Student: The target is a heme-binding protein from Pseudomonadota, possibly just one domain of it. Its sequence is: MSRSIKRLAAGTAAAACLGLAGAAQADVFNQRMMSMELANDIAEAAVLACREKGHQTSAVVVDRAGNDRAVLRDNLAAVQTIQIAGDKARATVMSGTSSGNFRDNREDIRMEMNHVDGIIMLEGGLPIEVAGSMIGAVGVSGAPGGDLDEECAQAALDSVQERLDFAM

The starting antibody Fv is: VH: EVQLQQSGAELVRPGASVKLSCTASGFTSDSSYTHWVKQRPEQGLEWIGRIDLEEGSTRYAPKFQDKATITADTSSNTAYLQLSSLTSEDTAVYYCTRKDFSKDGRVDYWGQGTTLTVSS VL: DIQMTQTTSSLSASLGDRVTISCRASQDINGYLNWYQQKPDGTVKLLIYYADNLASGVPSRFSGSGSGTDYSLTISNLEQEDIATYFCQQVYSYPPTFGGGTKLEIK

Where does it sit?

Tutor: On a polar surface of helices, loops and a little strand, around target residues 95 to 110. Every structure and every gain, loss or tie here is a computational estimate, not a measurement. Binder residues carry HC or LC for heavy or light chain, numbered sequentially along each; unlabelled residues are the target's.

Student: Does LC N34H improve complementarity with the target?

Tutor: No, predicted binding worsens sharply, and no reliable pose emerges. LC Asn34 has no steady target contact, so contacts don't explain this.

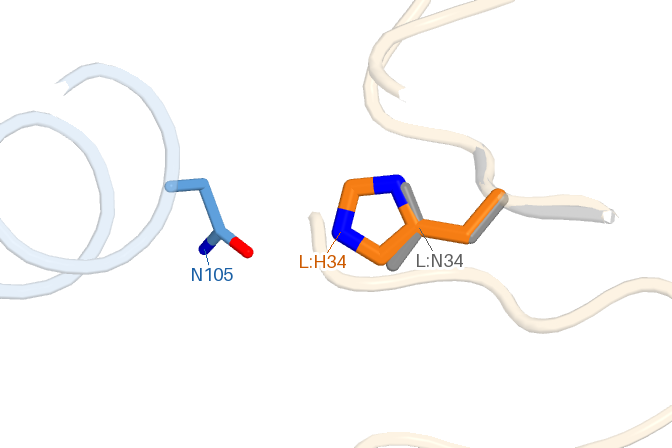
LC N34H overlaid on the parent pose near Asn105, with the old side chain gray, the new orange and target residues blue. Throughout, dashed lines are the polar contacts of just the one model drawn; the text follows the consensus of the predictions, so the two can differ.

Student: Would HC R106K with LC D28F and Y32G be a gain or a loss?

Tutor: A large predicted loss, with no dependable pose. HC Arg106 only grazes Asn105, and LC Asp28 has no stable contact. LC Tyr32 hydrogen-bonds to the Ser95 backbone and rests against Ser95 and Thr97, so removing its side chain is the likeliest cause, though not isolated.

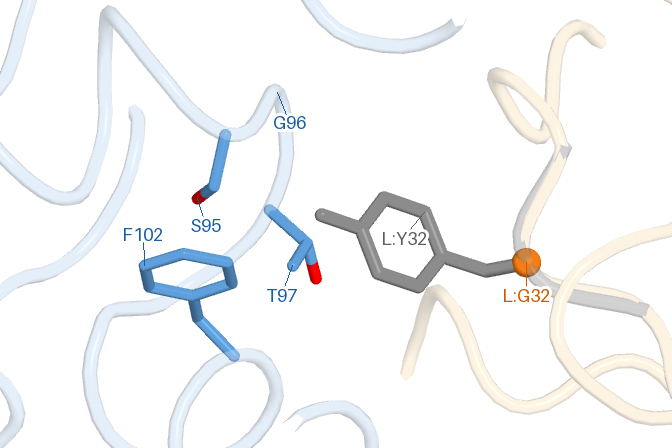
LC Y32G overlaid on the parent pose near Ser95 and Thr97.

Student: Give me a call on HC F101H: keep, cut, or indifferent?

Tutor: Cut; modelled binding is far worse and the pose uncertain. HC Phe101, in CDR-H3, lies against Glu107 and Asp108. A smaller, more polar ring may cover them less well.

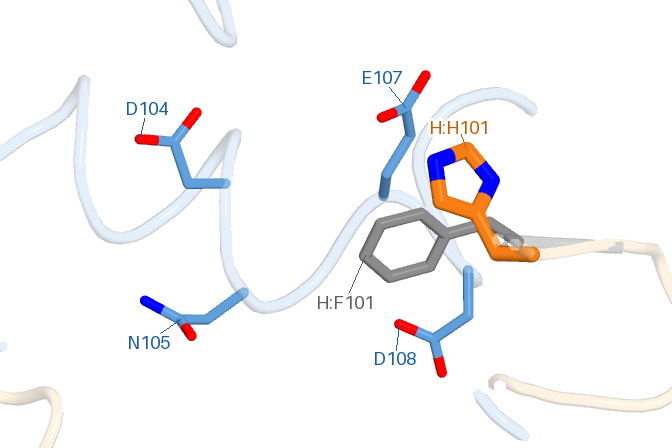
HC F101H overlaid on the parent pose near Glu107 and Asp108.

Student: Does the mutant with HC D30Q and LC Y32M bind better?

Tutor: No, it is predicted to be much worse, without a trustworthy pose. HC Asp30 has no steady contact, while methionine lacks the ring and hydroxyl that LC Tyr32 offers Ser95. That points toward the LC change.

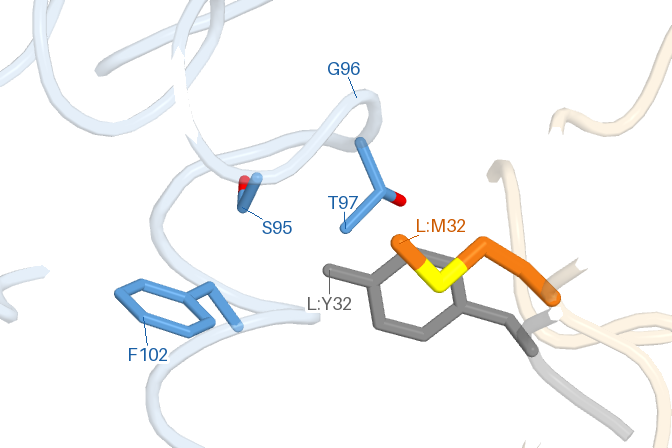
LC Y32M near Ser95 and Thr97.

Student: Any binding penalty from LC V91G?

Tutor: Yes, a heavy predicted penalty, and no clear pose. LC Val91, in CDR-L3, packs against Asn105. Glycine removes that surface and may loosen the loop.

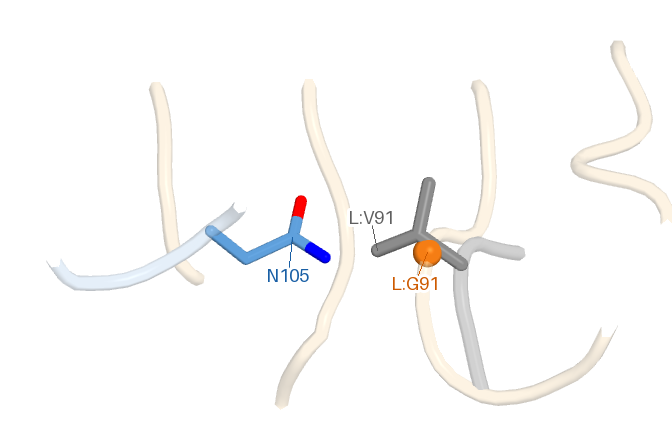
LC V91G beside Asn105.

Student: Does LC Y32F alone improve the fit?

Tutor: No, computed binding falls steeply and the pose becomes unreliable. Only the hydroxyl is removed, suggesting that the bond to the Ser95 backbone matters. Glycine and methionine lack that group too.

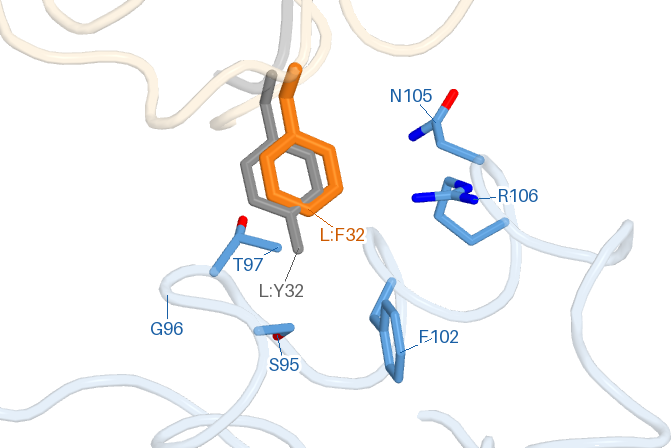
LC Y32F near Ser95 and Thr97.

Student: HC Y33L with LC V91I: gain or loss?

Tutor: A predicted gain, and this becomes the parent sequence. HC Tyr33 packs against Asp104; leucine keeps that, reaches Glu107 and bonds to it through the backbone. LC Ile91 still covers Asn105 and adds backbone bonds to Asn101 and Asn105.

The pose shifts: HC Arg50 pairs with Asp104, HC Ser32 bonds to Glu107 and HC Asp30 meets Asp108, while LC Tyr49 loses its Asp108 bond. The two changes may seat the loops better, but neither can take sole credit.

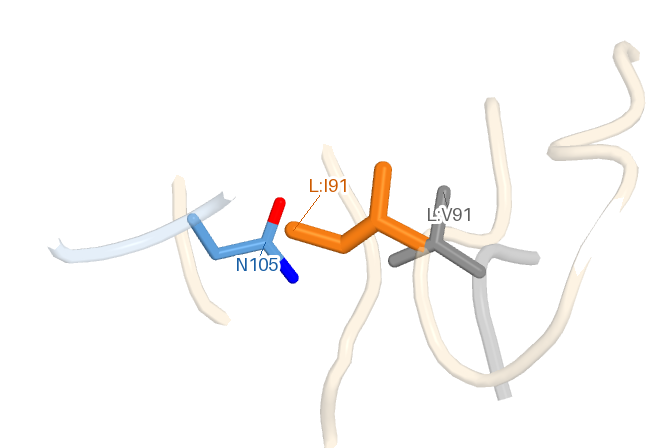
LC V91I beside Asn105.

Student: Keep or cut HC E55D with LC G31N and Y94R?

Tutor: Keep; predicted binding improves, giving a new parent sequence. LC Tyr94 packs against Asn101 and hydrogen-bonds to Asp104. Arginine instead forms salt bridges with both Asp104 and Glu123 and bonds to the Gly100 backbone. A positive charge plausibly suits that acidic pair, though it isn't tested alone.

Shortening HC Glu55 gives up its Arg103 bridge, while HC Asp52 gains one with Arg110. LC position 31 makes no steady contact either way.

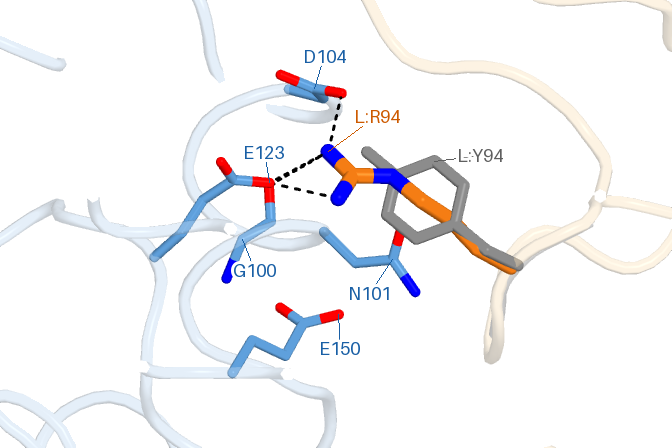
LC Y94R near Gly100, Asp104 and Glu123.

Student: Does it bind better with HC D52E and LC Y92L?

Tutor: No, worse in the prediction. HC Glu52 bridges to Arg103 instead of Arg110. LC Leu92 keeps the backbone bonds to Thr97 and Asn101 but loses tyrosine's hydrogen bond to Glu129 and its packing against Gly96, Thr97 and Glu129. CDR-H1's backbone bonds to Glu107 also go. Either change could be responsible.

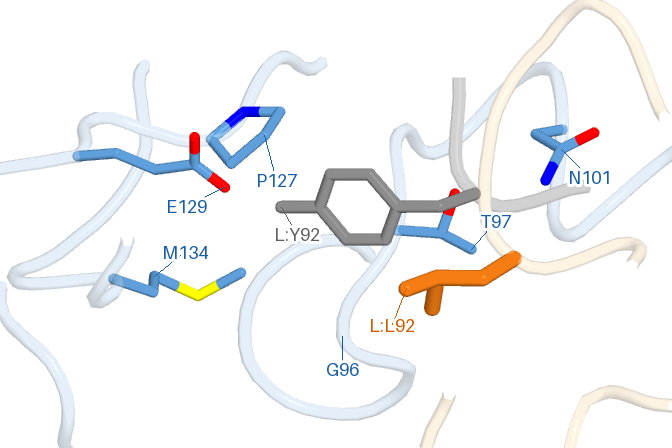
LC Y92L near Gly96, Thr97 and Glu129.

Student: Any penalty from HC R59T with LC R94K?

Tutor: Yes, a large computed one. HC Arg59 bridges to Glu123 and touches Asp147; threonine does neither. LC Lys94 retains Glu123 but loses Asp104 and Gly100, perhaps because one amino group cannot span partners as arginine's broad tip does.

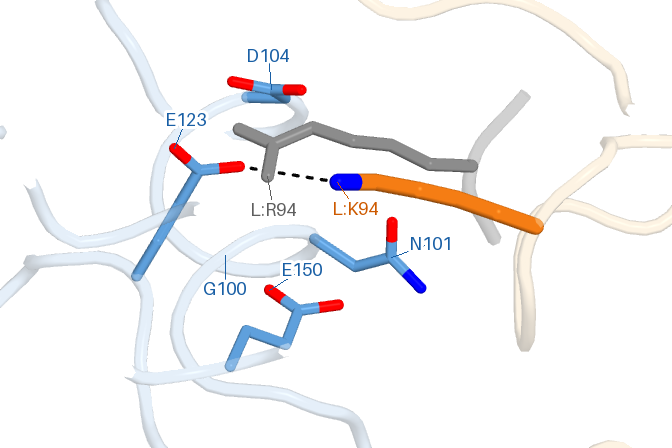
LC R94K near Asp104 and Glu123.

Student: Do LC N30Q and R94T improve complementarity?

Tutor: No, predicted binding is far worse, with no convincing pose. Threonine is too short and neutral to replace LC Arg94's bridges, and the longer glutamine may disturb LC Asn30's bond to the Gly96 backbone.

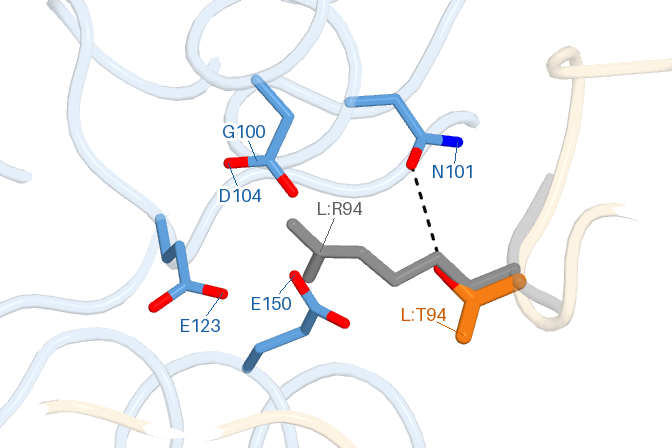
LC R94T near Asp104 and Glu123.

Student: Would HC L33R, R59K and K99N together be a gain or a loss?

Tutor: A large modelled loss. HC Arg33 bridges to Asp104 and Glu107 but sits near the positive Arg103. HC Lys59 keeps Glu123 and adds Glu150. HC Asn99 gives up lysine's Glu107 bridge and its bond to the Asp104 backbone, and HC Arg50 also loses Asp104. The new bridges apparently cannot offset the repulsion and lost contacts.

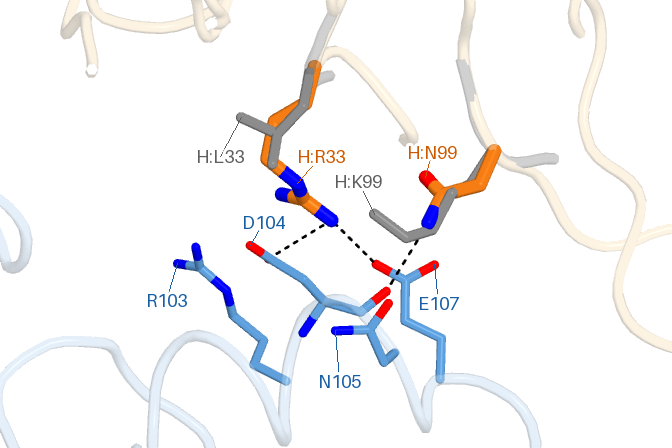
HC L33R and K99N near Arg103, Asp104 and Glu107, with the old binder overlaid on the new pose.

Student: Your call on HC D55R?

Tutor: Cut; predicted binding drops sharply. HC Asp55 only brushes Arg103, but arginine puts positive charge beside both Arg103 and Arg110, and HC Asp52's bridge to Arg110 disappears. Repulsion is the likely reason.

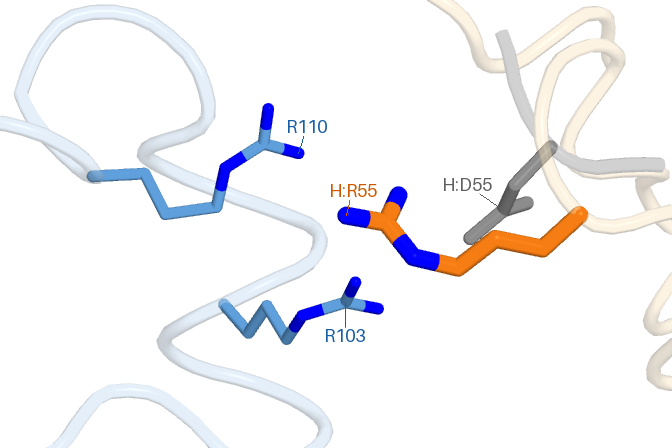
HC D55R near Arg103 and Arg110.

Student: Does the binder do better with LC P96Y?

Tutor: Yes, predicted binding is better, so this mutant is now the parent sequence. LC Pro96 has no steady contact, whereas tyrosine hydrogen-bonds to Asn101 and Asp104 and packs against Asp104, seemingly filling unused space. HC Glu54 also gains bridges to Arg103 and Arg110, though some light-chain contact with Glu129 is lost.

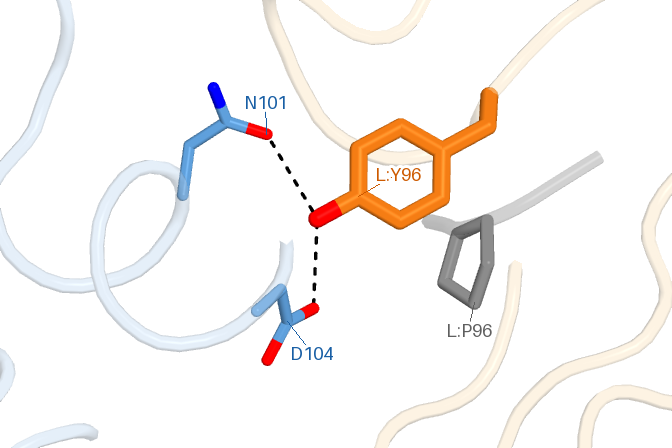
LC P96Y beside Asn101 and Asp104.

Student: Any penalty from HC D30N with R59H?

Tutor: None predicted, and no bonus either, so the parent sequence stays. HC Asn30 still touches Asp108 and adds a bond to its backbone. HC His59 trades the Glu123 salt bridge for a hydrogen bond and packing, and leaves Asp147. Both positions may be tolerant, or the effects may cancel.

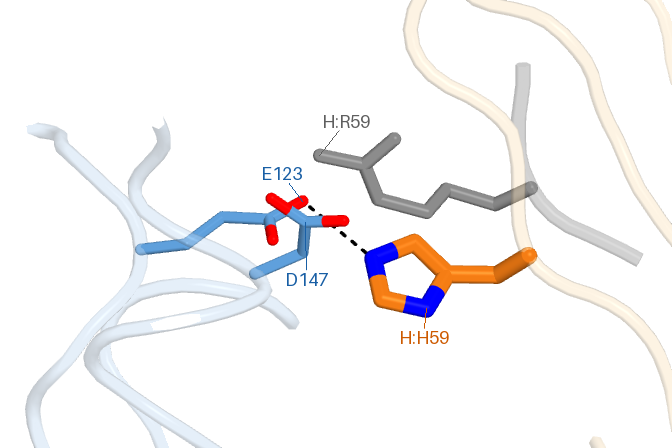
HC R59H near Glu123 and Asp147.

Student: Do HC K99R and LC R94G improve the interface?

Tutor: No, computed binding worsens greatly. HC Arg99 preserves lysine's contacts with Asp104 and Glu107, while LC Gly94 abandons the bridges to Asp104 and Glu123. That makes the glycine the stronger suspect.

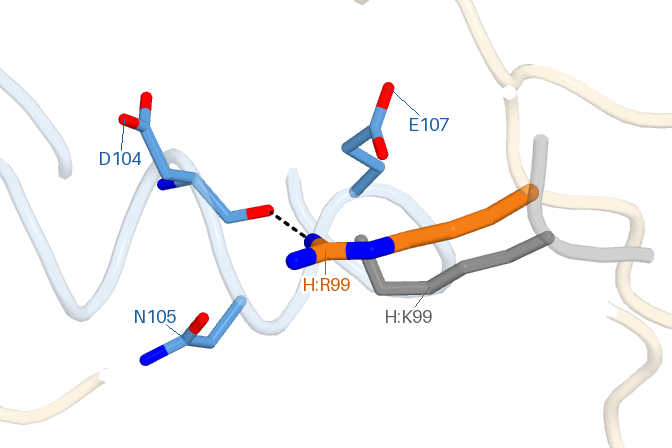
HC K99R near Asp104 and Glu107.

Student: LC I29V, N30S and N31T: gain or loss?

Tutor: Neither one in the prediction, so they aren't carried forward. LC positions 29 and 31 have no steady contact before or after. LC Ser30 gives up the bond to the Gly96 backbone, which therefore looks dispensable.

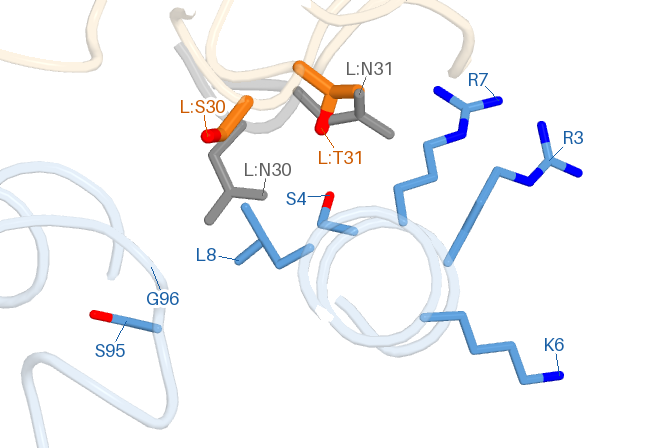
LC N30S and N31T near Ser95 and Gly96.

Student: Which design is best overall?

Tutor: The one carrying HC Y33L and E55D with LC G31N, V91I, Y94R and P96Y. It is predicted to bind far better than the start, with a confidently modelled interface: VH: EVQLQQSGAELVRPGASVKLSCTASGFTSDSSLTHWVKQRPEQGLEWIGRIDLEDGSTRYAPKFQDKATITADTSSNTAYLQLSSLTSEDTAVYYCTRKDFSKDGRVDYWGQGTTLTVSS VL: DIQMTQTTSSLSASLGDRVTISCRASQDINNYLNWYQQKPDGTVKLLIYYADNLASGVPSRFSGSGSGTDYSLTISNLEQEDIATYFCQQIYSRPYTFGGGTKLEIK

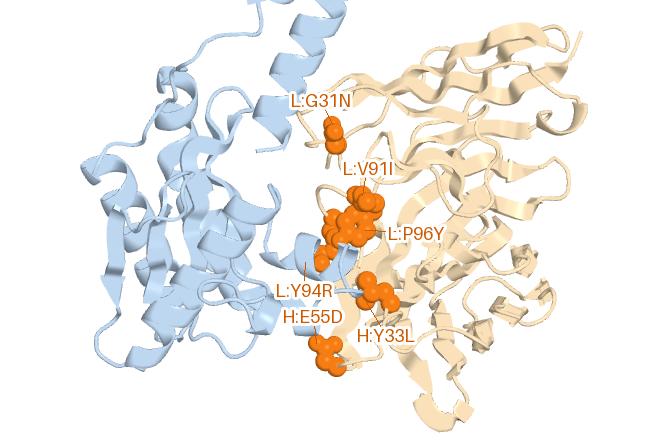
The final complex, target pale blue and binder pale orange, with side chains that differ from the start as orange spheres.

Student: What does this target want from a binder?

Tutor: The predictions favor surrounding Asp104 with LC Arg94, HC Arg50, LC Tyr96 and HC Leu33. They favor matched charges: LC Arg94 toward Glu123, HC Lys99 toward Glu107, and acidic HC positions 52, 54 and 55 toward Arg103 and Arg110.

They also favor tyrosine at LC 32 for the Ser95 backbone, phenylalanine at HC 101 over Glu107 and Asp108, a branched hydrophobic residue at LC 91 against Asn105, and probably tyrosine at LC 92. LC positions 29 to 31 look more forgiving.

They disfavor positive charge near Arg103 and Arg110, replacing LC Arg94, removing LC Tyr32's hydroxyl, glycine at LC 91, and histidine at HC 101 or LC 34.